Target, a Segatella 2-amino-4-hydroxy-6-hydroxymethyldihydropteridine pyrophosphokinase: MSNSVKIILSIGSNVNQMENVLYAKSLLKCLLDNIHFTEMIWTEPIGIVSDKYVNCMAEAMTAMHLDKLQFELKKIEQLCGRQPEDKERGTVHMDIDILKYGDKRLHLKDWERPYVKQLMVLL

Starting binder, a nanobody: EVQLQESGGGLVQAGGSLRLSCAASGSTFSSYNFGWYRQAPGKQREVVAVIFSNGIANYVDSVKGRFTISRDNAKNTVYLQMNSLKPEDTAVYYCNVFRPGGRRGNEWGKGTLVTVSS

Co-folded model of the target and the binder:
């Protein structure tokens, strides 16, 4: 695809952490091209009281426009069990955030998080 | 609530194979996700493989290519085929359920012991 862009994703879960991250990784391999994942690491929650997280990051290529990519990632989050009640429970079944889409950086505050700095070096 | 019973463990030489079974009782087997877990002496229980209600499976890196998780909804059974076994695979193996949006089952069974001799 001559119009592919490079993307960077942040992936995290604080419930059924390993299982949900493994599931999301499988679905992302089907969705995206040339995907590479970092190791999965356990991290402490930031700014909320909740269970520990498992996080990893990924680098991939996609021909999808940003809005289509966001739509597809939302579907993967729902497949991992995201529910309306999760916010009040501090539960994150699956969060998949686009940190970079081509030359565009997103979620700028997340770039300063310790686990992002740690894992970004491994991409 | 689903009740789970693991079986199929035993003593095997390195390079050998075993197939573990997880028999489930209850009415909602096809809607559940399942995982195989293991606990080696002195270590934390860890996930080995997962299989989701839609049939997608995934594995931790240490077993990828050697282990295969599968399910038979007609028999209410989840399997773990273990090939090319290594002494490092020695552990008590457990199965458990989880639903999308739910938690793992609250109770672990007795598990089934796999011993891989060199």
């Amino acid at each position: 695809m001559s119009n592919s862009v490079k993307i960077i994703l942040s992936i995290g879960s604080n419930v059924n952490q390993m299982e949900n991250v493994l599931y999301a990784k499988s679905l992302l391999k089907c969705l995206l091209d040339n995907i590479h994942f970092t190791e999965m690491i356990w991290t402490e929650p930031i700014g909320i009281v909740s269970d520990k997280y498992v996080n990893c990051m990924a680098e991939a290529m996609t021909a999808m426009h940003l809005d289509k990519l966001q739509f597809e990632l939302k579907k993967i989050e729902q497949l991992c069990g995201r529910q309306p009640e999760d916010k009040e429970r501090g539960t994150v079944h699956m969060d998949i955030d686009i940190l970079k889409y081509g030359d565009k950086r997103l979620h700028l505050k997340d770039w300063e998080r310790p686990y992002v700095k740690q894992l970004m070096v491994l991409l | 609530e689903v009740q789970l019973q693991e079986s199929g463990g035993g003593l095997v030489q390195a390079g050998g194979s075993l197939r573990l079974s997880c028999a489930a009782s209850g009415s909602t087997f096809s809607s559940y996700n399942f995982g195989w877990y293991r606990q080696a002496p002195g270590k934390q229980r860890e996930v080995v493989a997962v299989i989701f209600s839609n049939g997608i499976a995934n594995y931790v890196d240490s077993v990828k290519g050697r282990f295969t998780i599968s399910r038979d909804n007609a028999k209410n059974t989840v399997y773990l085929q273990m090939n090319s076994l290594k002494p490092e695979d020695t552990a008590v193996y457990y199965c458990n359920v989880f639903r999308p949006g739910g938690r793992r089952g609250n109770e672990w069974g007795k598990g089934t012991l796999v011993t891989v001799s060199s």

The site centred on a target helix running through M18, E19, L22, Y23, K25, S26, K29 and C30, with E39, M40 and L79 to G81 nearby. Numbering is sequential along each chain, rather than by an antibody scheme. All structures and binding effects described here were computed, not measured.

## Mutant 1: V50F

The first swap enlarged V50 in CDR2, whose contacts were unknown because the starting binder could not be placed reliably on the target. After V50F, the binder showed a predicted loss in affinity relative to the start. The mutant had no dependable pose either, so contacts could not explain the loss.

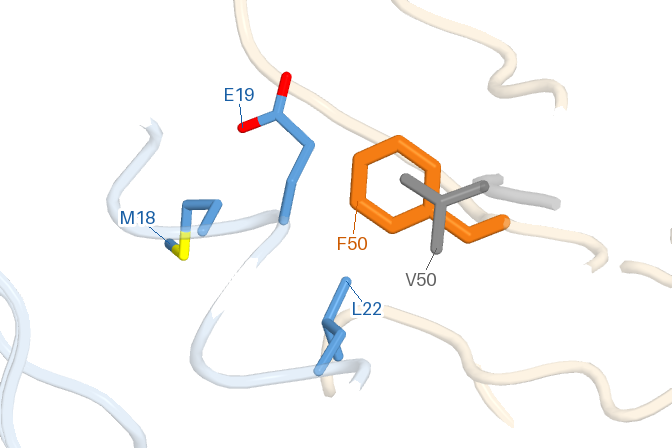
V50F near target M18, E19 and L22, with the old side chain gray, the new one orange and target residues blue. The close-ups each come from a single predicted structure, whose polar contacts are dashed; a bond that most other predictions lack is treated as absent in the text.

## Mutant 2: F98N

Again from the start, F98 in CDR3, its partners also unknown, became a small, polar asparagine. Given F98N, binding was expected to diminish. The pose stayed uncertain, leaving the cause open, and F98 was retained.

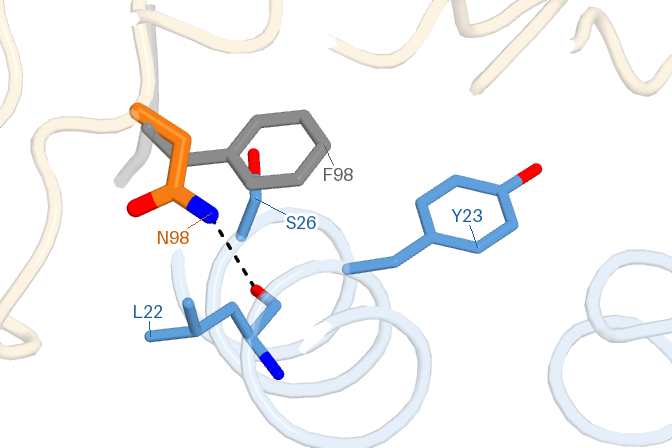
F98N near target L22, Y23 and S26, with the old binder laid onto the new pose.

## Mutant 3: N58D and R103S

These swaps added a negative charge to CDR2 and removed a positive one from CDR3, at positions with no established contacts. Together they were predicted to strengthen binding, and the mutant became the current lead.

A clear pose emerged, with binder D58 resting against target L22 and forming salt bridges to K25 and K29. Binder S103 made no lasting contact. Pairing an acid with the lysines was a plausible reason, although neither swap was tested alone.

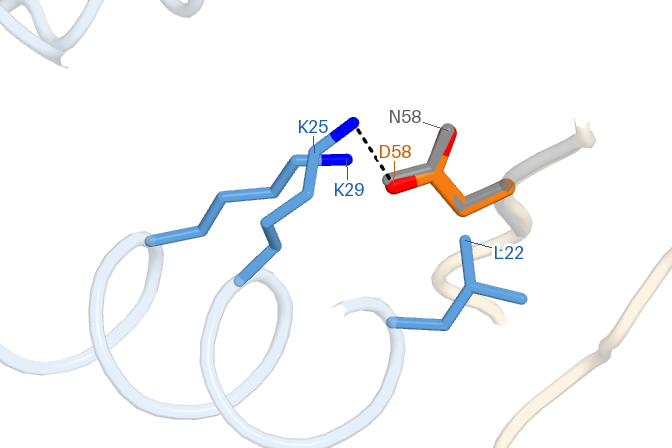
N58D near target L22, K25 and K29, with the old binder laid onto the new pose.

## Mutant 4: G101Y and R104K

In CDR3, G101 had grazed target N16, N20 and C80, while R104 had formed a salt bridge with target E19. With G101Y and R104K, modelled binding weakened sharply against the current lead.

The pose became uncertain. Tyrosine may have been too bulky for the glycine's place, or lysine may have lacked arginine's reach and hydrogen-bonding geometry.

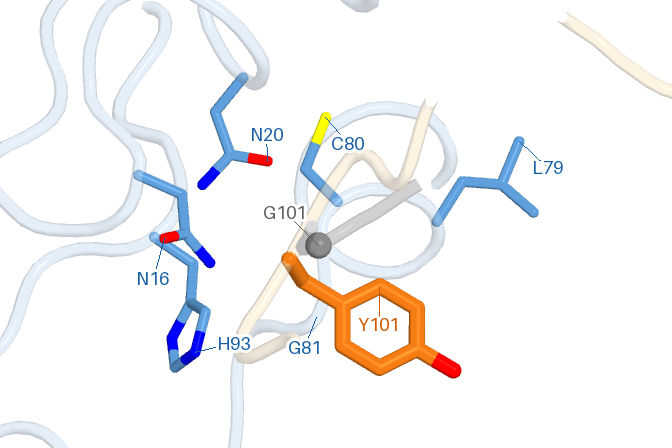
G101Y near target N16, N20, L79, C80, G81 and H93.

## Mutant 5: D58E

This swap kept the charge facing target L22, K25 and K29 but lengthened the side chain by a methylene group. With D58E, the binder ranked far above the current lead in predicted affinity and replaced it.

E58 preserved the salt bridges and lay against target L22, K25, S26 and K29. Binder I56 gained contact with target S26, and a close approach between like charges, binder D61 and target E39, disappeared. The extra reach probably let the binder settle more comfortably along the helix.

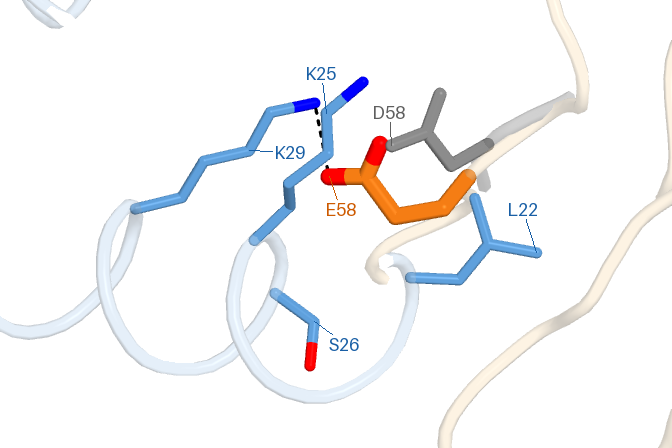
D58E beside target L22, K25, S26 and K29.

## Mutant 6: Y59V and F98K

Binder Y59, in CDR2, had only brushed target L22 and M40, whereas binder F98 had packed against target E19 and Y23. Y59V and F98K together were expected to lower affinity greatly.

No reliable pose remained. Although a lysine might have paired with target E19, any such benefit apparently failed to offset the removal of the aromatic rings.

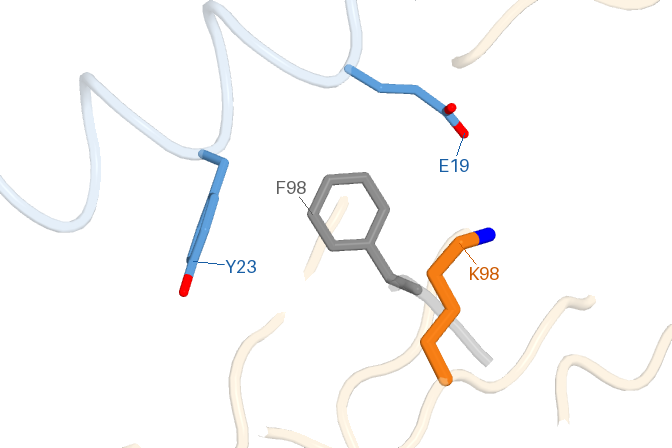
F98K near target E19 and Y23, with the mutant laid onto the earlier design's pose.

## Mutant 7: E58Y

Tyrosine replaced the glutamate that bridged target K25 and K29. After E58Y, the binder showed a large computed loss in affinity relative to the current lead. It could no longer be placed with confidence, plausibly because a bulky, neutral ring suited the lysines poorly.

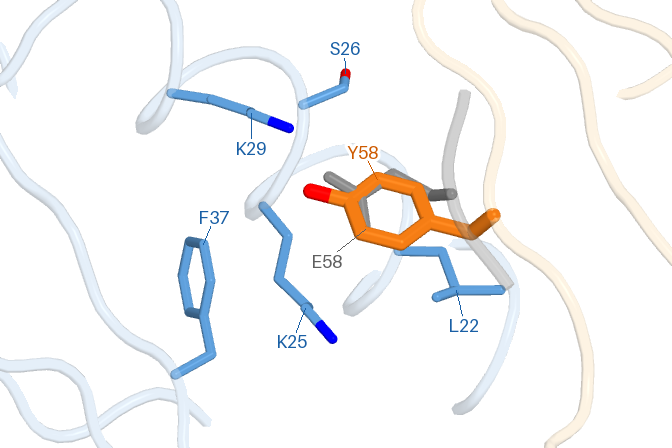
E58Y near target L22, K25, S26, K29 and F37.

## Mutant 8: E58D, F98V and G101S

These swaps altered the acid at target K25 and K29, the ring against target E19 and Y23, and the glycine skimming target N20 and L79 to G81. Given all three, binding was expected to be greatly diminished.

The pose was unresolved. Shorter side chains at binder positions 58 and 98 may have cost packing, but the effects could not be separated.

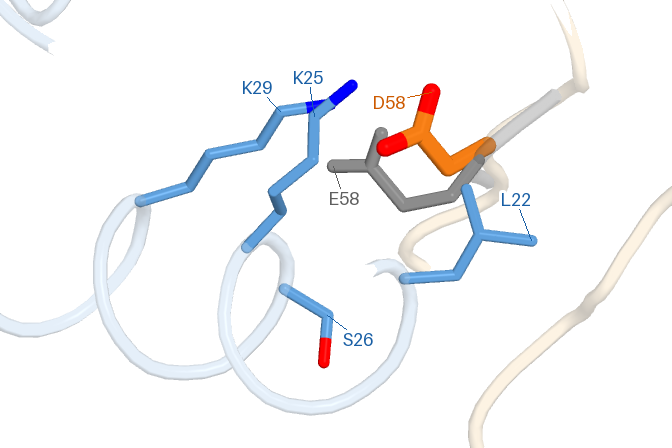
E58D near target L22, K25, S26 and K29.

## Mutant 9: T28I, Y32N and F52L

T28 and Y32, in CDR1, had no persistent target contacts, while F52, in CDR2, lay against target Y23 and S26. The three swaps were predicted to strengthen binding greatly, and all were carried forward in the current lead.

Binder I28 and N32 stayed out of steady contact, and L52 kept the ring's partners. Binder I56 now reached target C30, and the backbone of binder A57 hydrogen-bonded to target K29. The smaller leucine may have let CDR2 sit closer, though an indirect contribution from CDR1 remained possible.

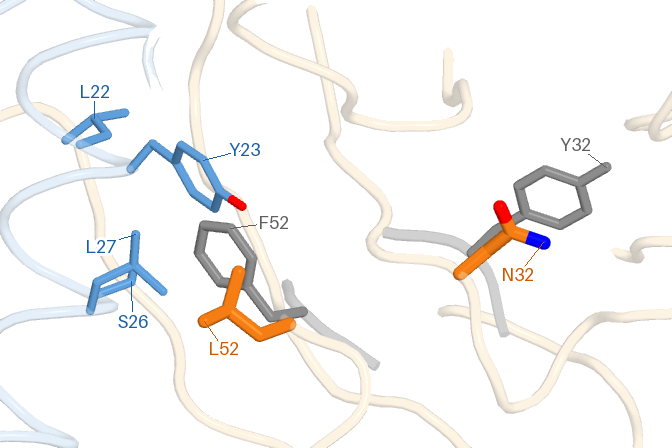
F52L and Y32N, shown with target L22, Y23, S26 and L27.

## Mutant 10: L52V, A57M and F98S

In the current lead, L52 met target Y23 and S26, the A57 backbone bonded to target K29, and F98 covered target E19 and Y23. With L52V, A57M and F98S, predicted binding weakened severely.

V52 and M57 barely reached those partners, and binder E58 lost its packing against target K29. S98 hydrogen-bonded to target E19, which seemed poor compensation for a looser interface.

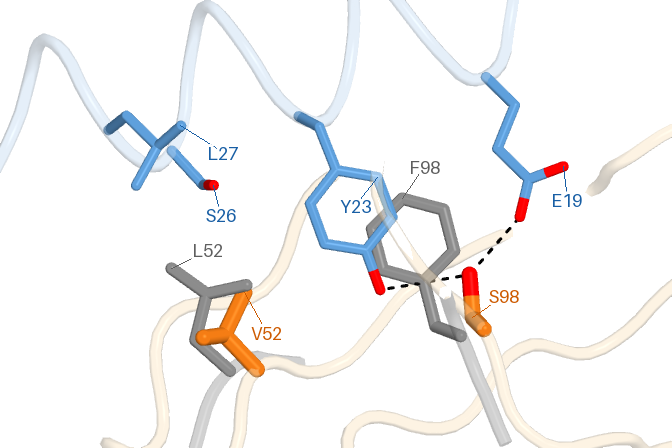
L52V and F98S near target E19, Y23, S26 and L27.

## Mutant 11: F98T

Here only the ring against target E19 and Y23 was replaced. With F98T, the binder ranked below the current lead in predicted affinity.

T98 merely grazed target E19. Binder N33 gained a hydrogen bond to target Y23, but binder V60 lost its packing with target M18. Together with F98N, this suggested that small polar residues could not replace phenylalanine's broad surface.

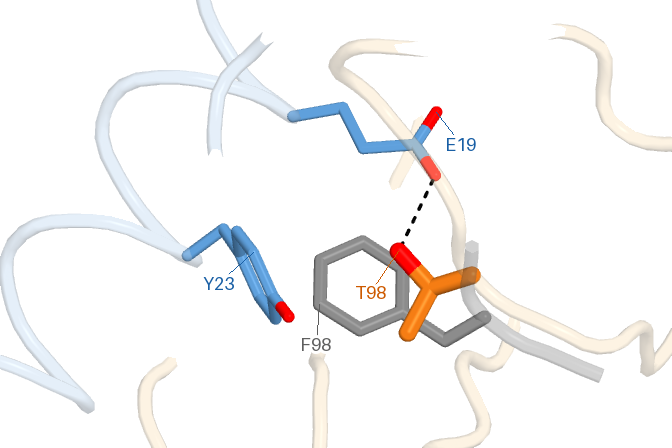
F98T beside target E19 and Y23.

## Mutant 12: L52F and G101S

Phenylalanine returned in place of the leucine against target Y23 and S26, and serine replaced the glycine brushing target L79 to G81. These swaps were expected to lower affinity substantially.

F52 kept the same partners, and S101 touched the target only lightly. However, binder I56 lost target C30, while target K29 lost its hydrogen bond to binder A57 and its packing with binder E58. This reversal of mutant 9's gains supported the idea that the ring held CDR2 away.

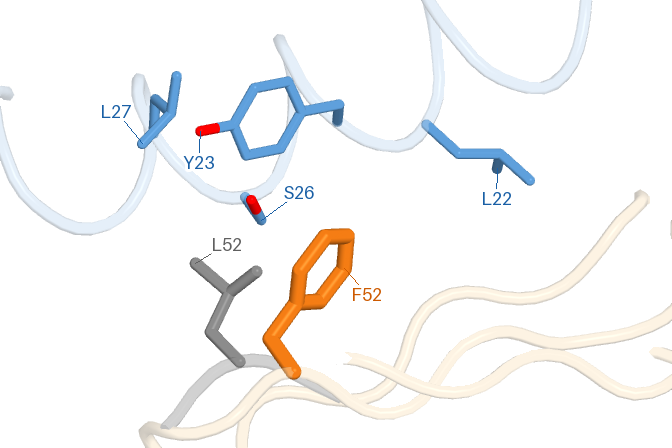
L52F near target L22, Y23, S26 and L27.

## Mutant 13: L52F, E58D and G101S

The same pair of swaps came with a shortening of E58, which had spanned target L22, K25, S26 and K29. After all three, the binder showed a large predicted loss relative to the current lead.

D58 kept its salt bridges but packed only against target L22. Binder I56 lost target S26 and C30, binder A57 lost its hydrogen bond, and binder D61 again approached target E39. Charge pairing alone seemed insufficient to seat the loop.

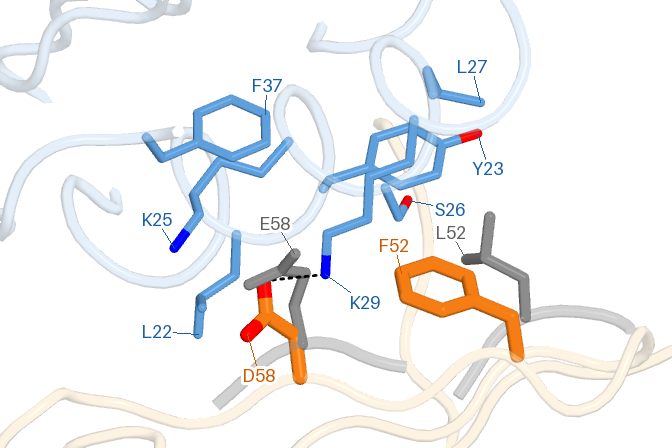
E58D and L52F near target L22, Y23, K25, S26 and K29.

## Mutant 14: L52I

The leucine against target Y23 and S26 became its differently branched isomer. Given L52I, binding was expected to be essentially unaltered, and the current lead kept L52. Isoleucine made the same contacts, suggesting that size mattered more than branching here.

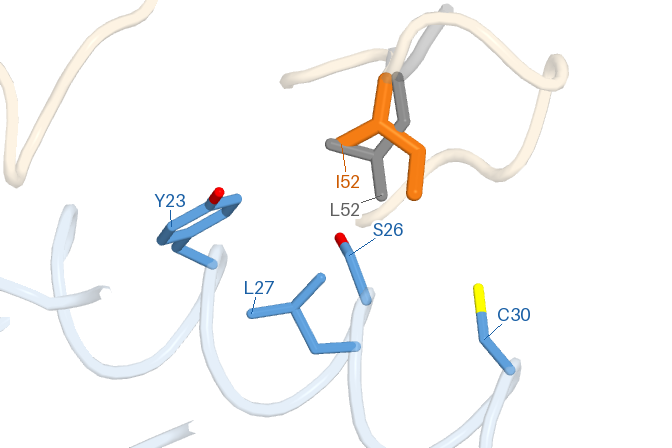
L52I near target Y23, S26, L27 and C30.

## Mutant 15: I28T and E58D

Binder I28, without a steady partner, reverted to threonine, and the acid bridging target K25 and K29 was shortened. The pair was predicted to leave binding about unchanged, so the current lead stood.

T28 made no lasting contact, while D58 kept the salt bridges and packed against target L22 and K25. Unless the swaps offset each other, glutamate's earlier advantage depended on context, perhaps mattering more alongside the bulky binder F52.

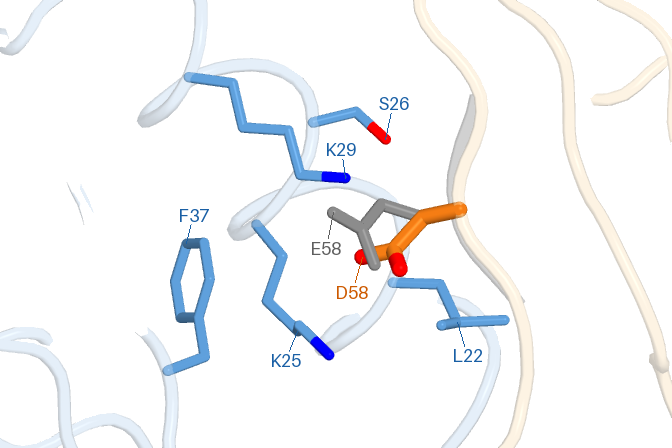
E58D near target L22, K25, S26, K29 and F37.

## Mutant 16: L52F, E58N and G102A

These swaps enlarged the leucine at target Y23 and S26, removed the acid at target K25 and K29, and added a methyl to a CDR3 glycine with no stable contact. With all three, computed binding weakened greatly.

F52 retained its partners and A102 found none. N58 hydrogen-bonded to target S26 and K29 but could not form salt bridges. Both the lost charge and the restored ring could have contributed.

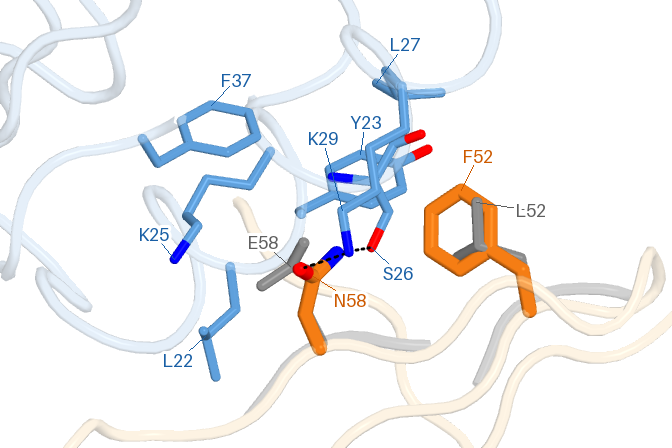
E58N and L52F near target L22, Y23, K25, S26 and K29.

## The resulting design

Mutant 9 was the best overall, with predicted binding far better than the start. It carried T28I, Y32N, F52L, N58E and R103S.

Final sequence: EVQLQESGGGLVQAGGSLRLSCAASGSIFSSNNFGWYRQAPGKQREVVAVILSNGIAEYVDSVKGRFTISRDNAKNTVYLQMNSLKPEDTAVYYCNVFRPGGSRGNEWGKGTLVTVSS

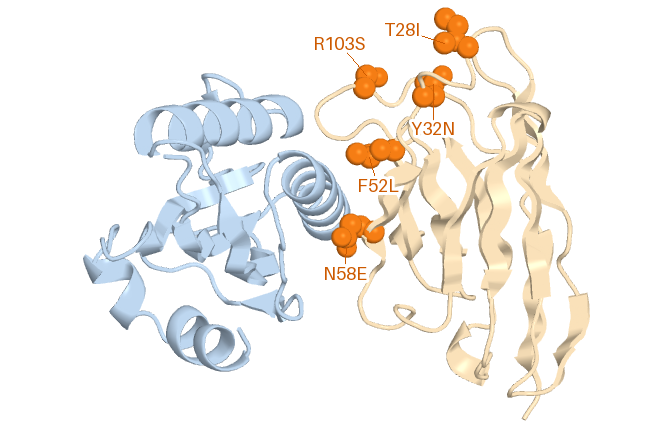
The final complex, with the target pale blue, the binder pale orange and side chains that differ from the start as orange spheres.

The predictions favored a CDR2 seated closely along the target helix. That meant an acid at binder position 58 for target K25 and K29, with glutamate the safer choice, and leucine or isoleucine at 52 against target Y23 and S26. Binder I56 and the A57 backbone extended the contact over target K29 and C30.

In CDR3, the favored design kept F98 against target E19 and Y23, P100 against target Y23, and R104 paired with target E19. Binder Y37 also hydrogen-bonded to that glutamate, while binder V47, V50 and V60 covered the hydrophobic patch at target M18 and L22.

Single swaps argued against phenylalanine at binder position 50, tyrosine at 58 and small polar residues at 98. Phenylalanine or valine at 52, asparagine at 58 and replacements for G101 also looked unfavorable in the predictions, though only in combination with other swaps.